# Interface mutations in a minibinder against a Phytophthora DDE-1 domain-containing protein

The starting design was a 72-residue minibinder that set a proline-rich loop and two helices against a DDE-1 domain-containing protein from Phytophthora. All structures and outcomes described here were computed, and none was measured.

Target sequence: MTSRYKPVLLKFMSYTYGVEYDSDHAFSMEELLGITPEHICRWMNELAYGNPDPSGDLRPVHHRSTILEFSKKAISAFMPCVNASWDPVAARGNPTRSDAVNKFIKRMKKFEARREGVEPKARRSREFDEFLKSLSLVRS

Starting binder sequence: IDLDSLPPAPPGGPPPGFFESIAASGKARPKDFSALETFARHFAAMRDELSPEVAAKIRRLIDEGARELARQ

A model of the two together, with the target as the first chain:
């Protein structure tokens, strides 16, 4: 197994549940079996658009499809059913081998083939402000 | 803290035992506010299914995490 894959899995799992894992954390079968194509697509949206639920009119401005392909391979290598296609009814198999993930990457490749000169925009800390309001941490 | 004012948790909640394990270890340490929000949203969706002891420990970790991140 490629040693560069584990850091990608760690980042993905940390993103998914909002916790920091030690670099040597050994993910259990139960942890890995809980991963779905929706988890992966949300993370890929974050990588490509900077937003897990981008509006239909946003354009991808961040990581290229080669990064998404590498990330797909890295997550795939750790899944308990490495070679099994995803069965959405049974919620079984390798979630990286799903229609949702494959279509996502195909769409990103089409954007790259057509896209020229799209520059990343400066990020705002809007998410931070909204988070503080939600937690009632902003006090007088 | 008003957990009811958070956006709904993303689809696919954590596996069974997730919050219990974190409560026992005392480690959540989200690296930024986005991670903390994600963790808090999953907690809010499940808090009534957790024991009061576990729920109280997780709430404390969220509050401590928010304070620590605000200092940075």
């Amino acid at each position: 197994m490629t040693s560069r894959y584990k850091p990608v899995l760690l980042k993905f799992m940390s993103y998914t549940y909002g916790v920091e894992y030690d670099s040597d954390h050994a993910f259990s079968m139960e942890e890995l079996l809980g991963i779905t194509p929706e988890h992966i697509c949300r993370w890929m949206n974050e990588l490509a658009y900077g937003n897990p639920d981008p509006s239909g009119d946003l354009r991808p401005v961040h990581h290229r499809s080669t990064i998404l392909e590498f990330s797909k391979k890295a997550i795939s290598a750790f899944m308990p059913c490495v070679n099994a296609s995803w069965d959405p009814v049974a919620a079984r198999g390798n979630p990286t081998r799903s229609d949702a993930v494959n279509k996502f990457i195909k769409r990103m490749k089409k954007f790259e083939a057509r896209r020229e000169g799209v520059e990343p925009k400066a990020r705002r800390s809007r998410e931070f402000d909204e988070f503080l309001k939600s937690l009632s941490l902003v006090r007088s | 803290i008003d957990l009811d004012s958070l956006p709904p948790a993303p689809p696919g909640g954590p596996p069974p035992g997730f919050f219990e394990s974190i409560a026992a270890s005392g480690k959540a340490r989200p690296k930024d506010f986005s991670a903390l929000e994600t963790f808090a949203r999953h907690f809010a969706a499940m808090r009534d299914e957790l024991s009061p002891e576990v729920a109280a420990k997780i709430r404390r970790l969220i509050d401590e995490g928010a304070r620590e991140l605000a200092r940075q």

In the binder's proline-rich loop, the G12 backbone hydrogen-bonded to target H39, while P14, P15 and P16 lay across target Y17, E30 and E31. Binder F18 in helix 1 and A35, T38, F39 and H42 in helix 2 covered the target stretch from T16 to V19. Between the helices, binder K27 formed a salt bridge with target D22.

Each binder variant was made from, and compared with, the best design so far, termed the reference.

## The proline-rich loop and the helices

The combination L6→M + P14→S + F18→Y was predicted to diminish binding greatly. No reliable pose was obtained. Binder L6 had made no steady contact, whereas P14 had rested on target Y17, and F18 on target Y17 and V19. Added polarity may have disturbed this hydrophobic patch, although no single mutation could be blamed.

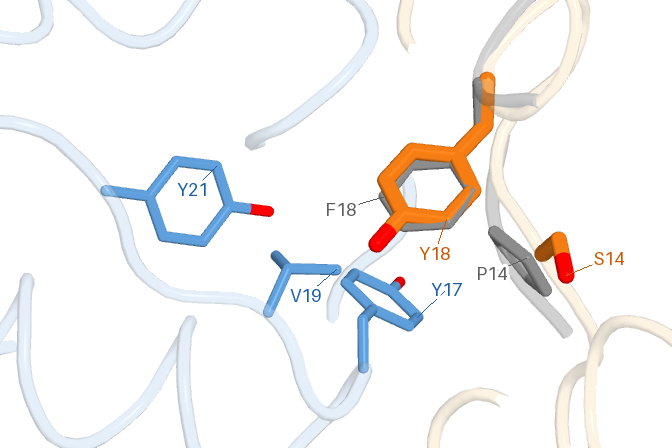
F18→Y and P14→S overlaid on the reference pose near target Y17, V19 and Y21, with old side chains gray, new ones orange and target residues blue. Only one of the repeated predictions is pictured each time, with dashes for its possible hydrogen bonds; the discussion ignores those that don't recur across predictions.

S21→R, in helix 1, was predicted to boost binding and was carried forward. The serine had no steady partner, but the arginine formed a salt bridge with target E31. Its length and positive charge probably let it reach an acidic surface beyond the range of serine.

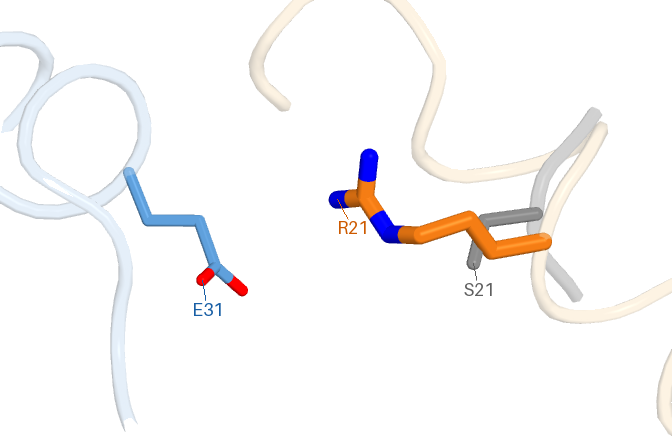
S21→R beside target E31.

With P16→N, predicted binding was reduced. The loop proline had rested against target E30, and the asparagine hydrogen-bonded to that residue through both backbone and side chain. These bonds may not have repaid the loss of the ring's packing and rigidity, and P16 was retained.

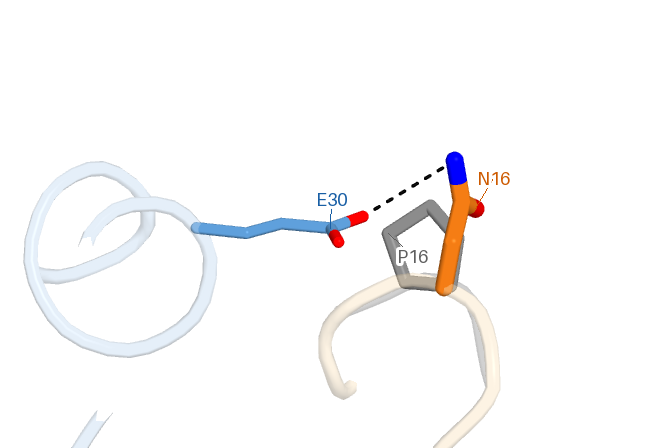
P16→N beside target E30.

G12→Y + R21→Y + L36→E was predicted to destabilize the complex severely. The variant could not be placed with confidence. Tyrosine may have crowded the loop where G12 bonded to target H39, and at position 21 it removed the charge that paired with target E31. Binder L36 had no steady target contact, but a glutamate there could have disturbed the fold around helix 2.

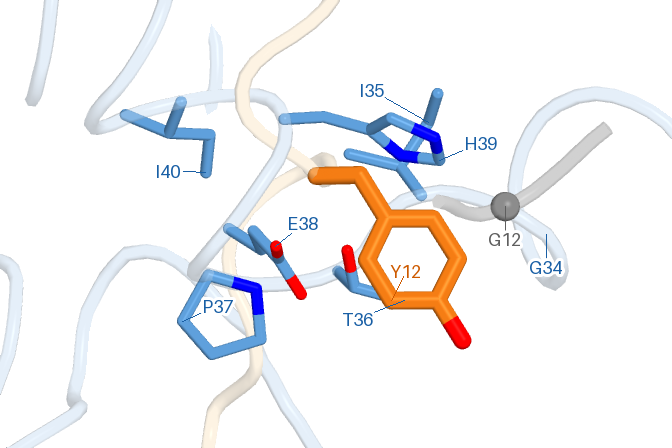
G12→Y overlaid on the reference pose near target residues G34 to I40.

## Helix 2 and the loop between the helices

Predicted binding was improved by A35→R, which entered the reference. The helix 2 alanine had touched only target G18. The arginine lay along target S14, Y15 and G18, hydrogen-bonded to S14 and formed salt bridges with target E20 and E127. Binder K31 also paired with target E130. Broader coverage and complementary charge offered plausible explanations.

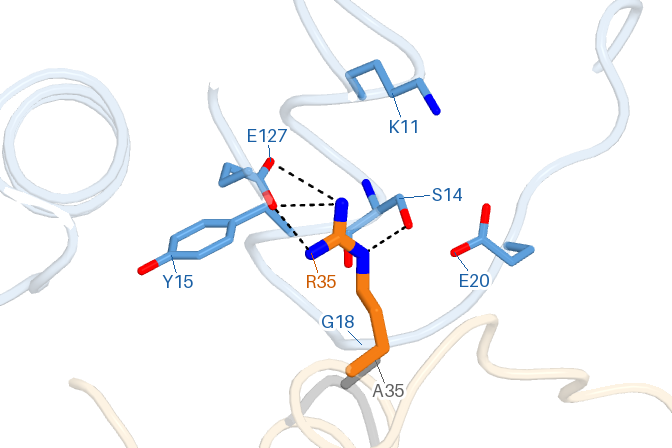
A35→R among target S14, Y15, G18, E20 and E127.

S5→R + P30→F + K31→S was predicted to stabilize the complex, and all three mutations were kept. Position 5 remained without a steady contact. F30 settled on target G18 and V19, where proline had only grazed the surface. S31 hydrogen-bonded to target E20, giving up the lysine's salt bridge to target E130 but removing a like charge near target K11. Binder R29 gained a backbone-to-backbone hydrogen bond with target E20, while R35 lost its hold on target S14. Better packing and less repulsion may both have contributed.

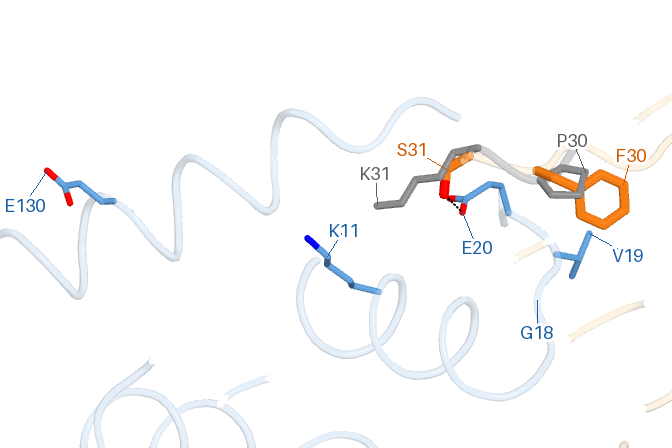
K31→S and P30→F near target K11, G18, V19, E20 and E130.

R35→S left predicted binding essentially unchanged and was not adopted. Serine kept the contact with target G18 but not Y15. Elsewhere, binder F30 lost target G18, and binder P10 gained target R42. With the neighbouring loop remodelled, the long arginine appeared dispensable.

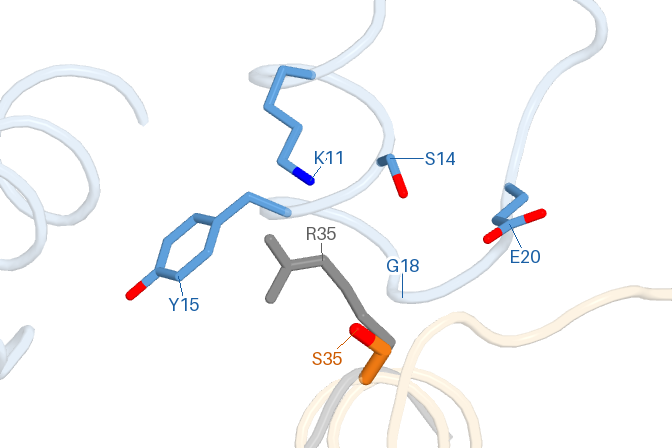
R35→S near target S14, Y15, G18 and E20.

## Contacts across both loops and helix 2

After P11→K, predicted binding was about the same, and the proline stayed. Lysine still lay against target E38 but lacked the backbone hydrogen bond to target H39, while binder P10 gained contact with target R42. Placing a positive charge beside the glutamate produced no salt bridge.

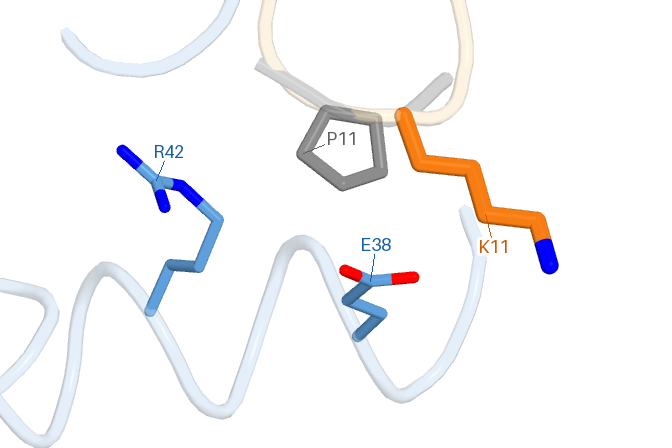
P11→K near target E38 and R42.

A28→Q, between the helices, was predicted to diminish binding. Glutamine pressed against target V19, which alanine had only brushed, and binder R35 regained target S14. However, binder R29 lost its backbone hydrogen bond and packing with target E20, along with its salt bridge to target D22. The larger residue probably shifted the loop.

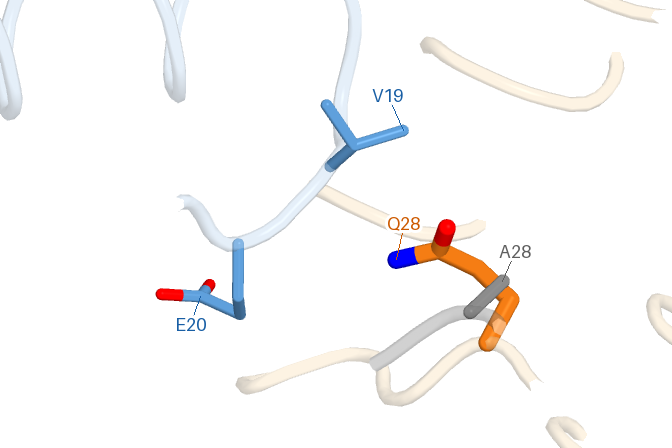
A28→Q near target V19 and E20.

For P10→E + F30→E + T38→P, predicted binding was sharply reduced. No dependable pose emerged. Binder P10 had only skimmed target R42, but F30 had covered target G18 and V19, and T38 had met target Y17 and G18. A charge on that nonpolar surface and a proline within helix 2 were both plausible causes, though neither was isolated.

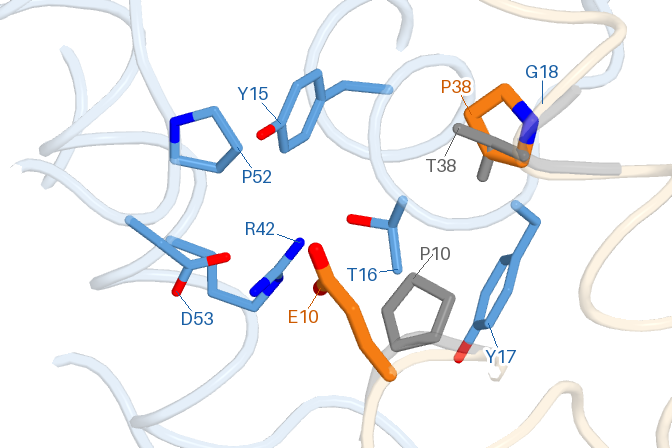
T38→P and P10→E overlaid on the reference pose near target Y17, G18 and R42.

F30→L made little difference to predicted binding, so the reference stood. Leucine held target V19 but not G18. Meanwhile, binder P11, D32 and R35 gained contacts with target R42, R126 and S14, respectively. A nonpolar side chain seemed sufficient here, even without a ring.

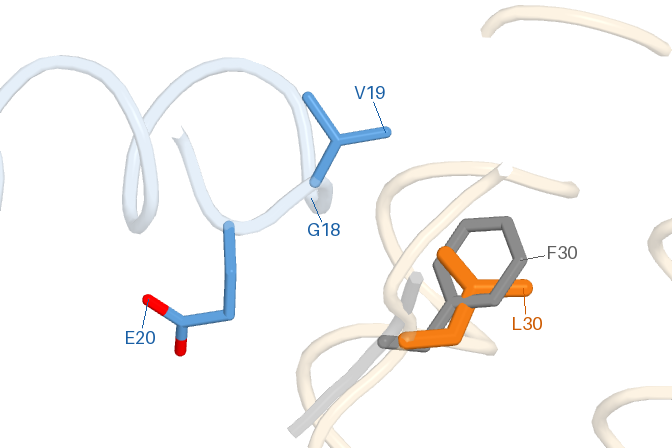
F30→L near target G18, V19 and E20.

The variant P14→F + R35→K + F39→L was predicted to destabilize the complex. F14 still met target Y17, and K35 traded target Y15 for a hydrogen bond to S14 and a salt bridge to E20. L39 kept target V19 but lost G18. The proline-rich loop also rearranged its contacts: despite gains at P10, P11 and G13, P11 lost target E38 and H39, and P15 lost target E31. Either these losses or the thinner packing at position 39 could have outweighed the new bonds.

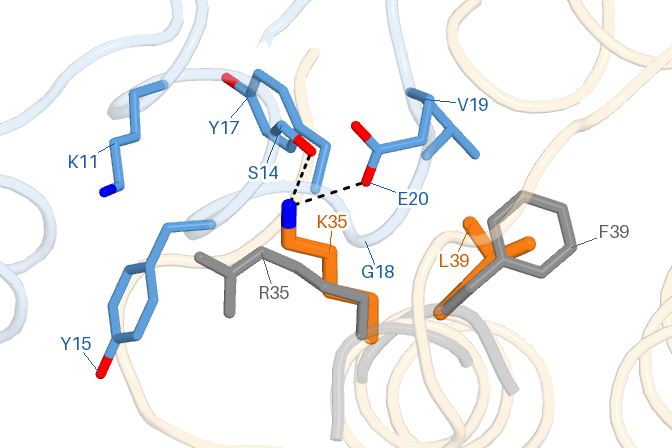
R35→K and F39→L near target S14, Y15, G18, V19 and E20.

Predicted binding was effectively unchanged by R35→Y, and arginine was retained. Tyrosine preserved the contacts with target Y15 and G18, added S14 and hydrogen-bonded to target K11. Binder R29 gained a salt bridge with target E20. These gains may have been offset as binder F30 and S31 lost packing against target G18 and E20, respectively.

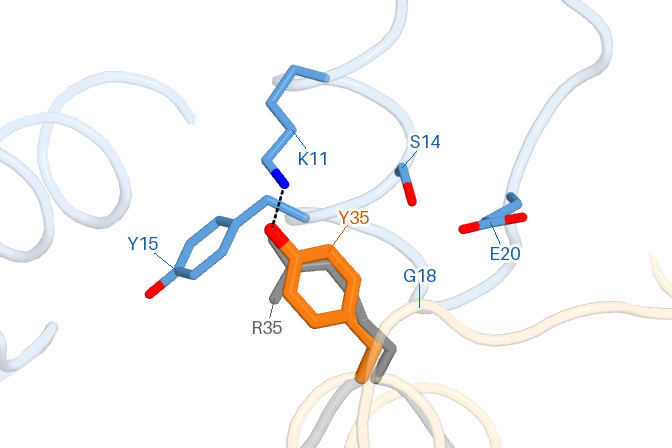
R35→Y near target K11, S14, Y15, G18 and E20.

P14→F + P15→N + S31→N was predicted to diminish binding substantially. The variant's position on the target was uncertain. In the reference, both prolines had rested on target Y17, P15 had also reached target E30 and E31, and S31 had bonded to target E20. Replacing adjacent prolines may have loosened the loop.

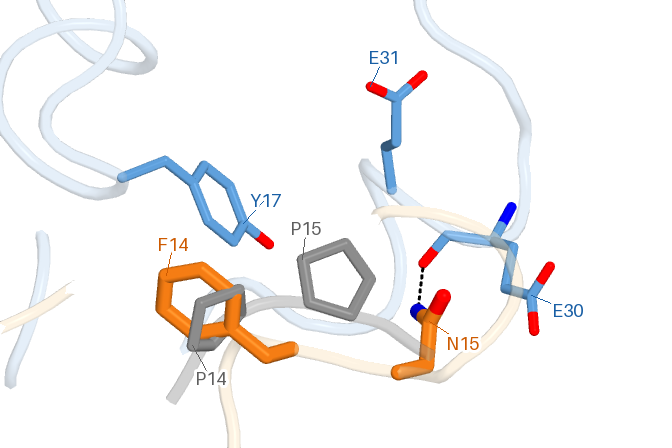
P15→N and P14→F near target Y17, E30 and E31.

With R35→V, predicted binding was reduced. Valine touched target G18 but not Y15; binder F30 lost both target G18 and V19, and binder T38 lost target Y17. Because serine had been tolerated, lost length or charge was an unlikely explanation. Valine branches close to the backbone, which may have strained helix 2 or displaced its neighbours.

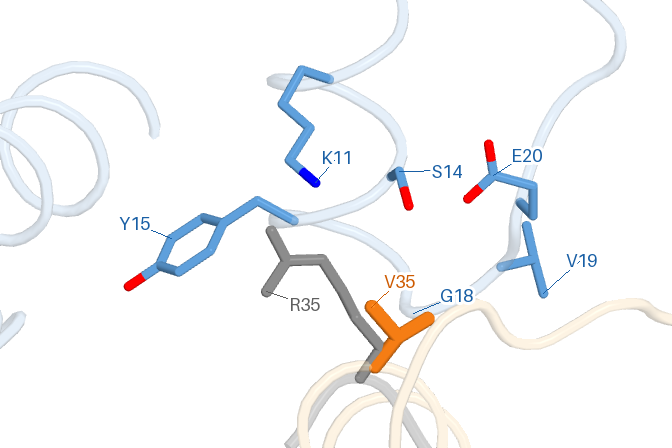
R35→V near target Y15, G18, V19 and E20.

S31→N alone left predicted binding much as before and was not kept. Asparagine scarcely reached target E20, so the serine's hydrogen bond to it appeared unnecessary. This also pointed to the proline replacements as the likelier cause of the loss with P14→F + P15→N + S31→N.

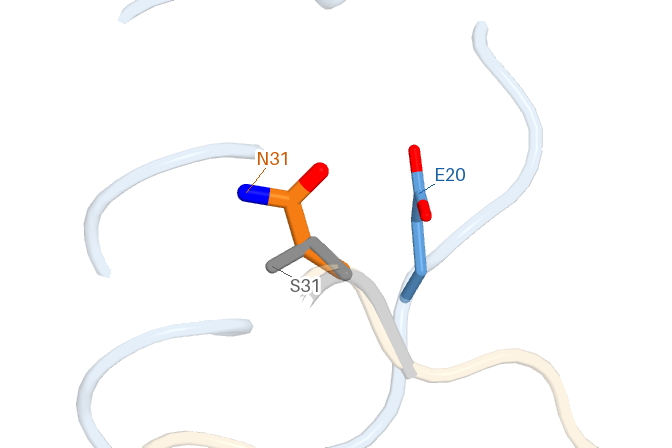
S31→N beside target E20.

## The complete interface

The best design carried S5→R + S21→R + P30→F + K31→S + A35→R. Its predicted binding was greatly improved over the start, and its interface was modelled with confidence.

Final binder sequence: IDLDRLPPAPPGGPPPGFFERIAASGKARFSDFSRLETFARHFAAMRDELSPEVAAKIRRLIDEGARELARQ

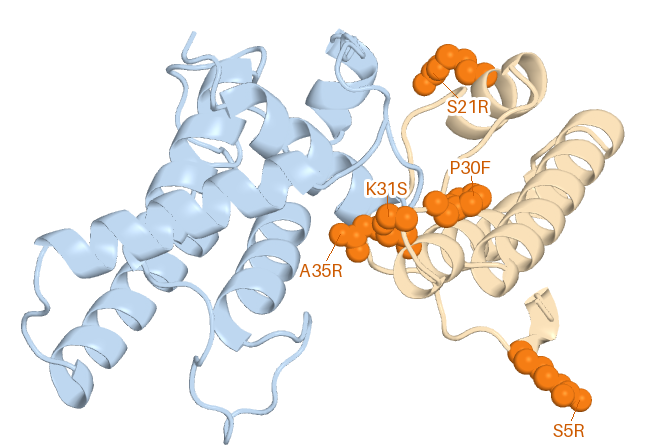
The final complex, with the target pale blue, the binder pale orange and side chains that differ from the start as orange spheres.

The predictions favored a binder that covered target Y17, G18 and V19 with largely nonpolar contacts from P14, P15, F18, I22, T38, F39 and H42, plus phenylalanine or leucine at position 30. Around this core, they favored arginine at binder position 21, which paired with target E31 when introduced, although that bridge was not among the final design's steady contacts. Backbone hydrogen bonds tied binder G12 to target H39 and binder R29 to target E20.

Binder position 31 accepted neutral serine or asparagine, and position 35 accepted arginine, serine or tyrosine. The predictions disfavored valine at 35, glutamine at 28 and asparagine in place of P16. Less certainly, since the evidence came from combined mutations, they argued against bulk at G12, replacing P14 and P15, a proline within helix 2, and added polarity over the target's hydrophobic patch.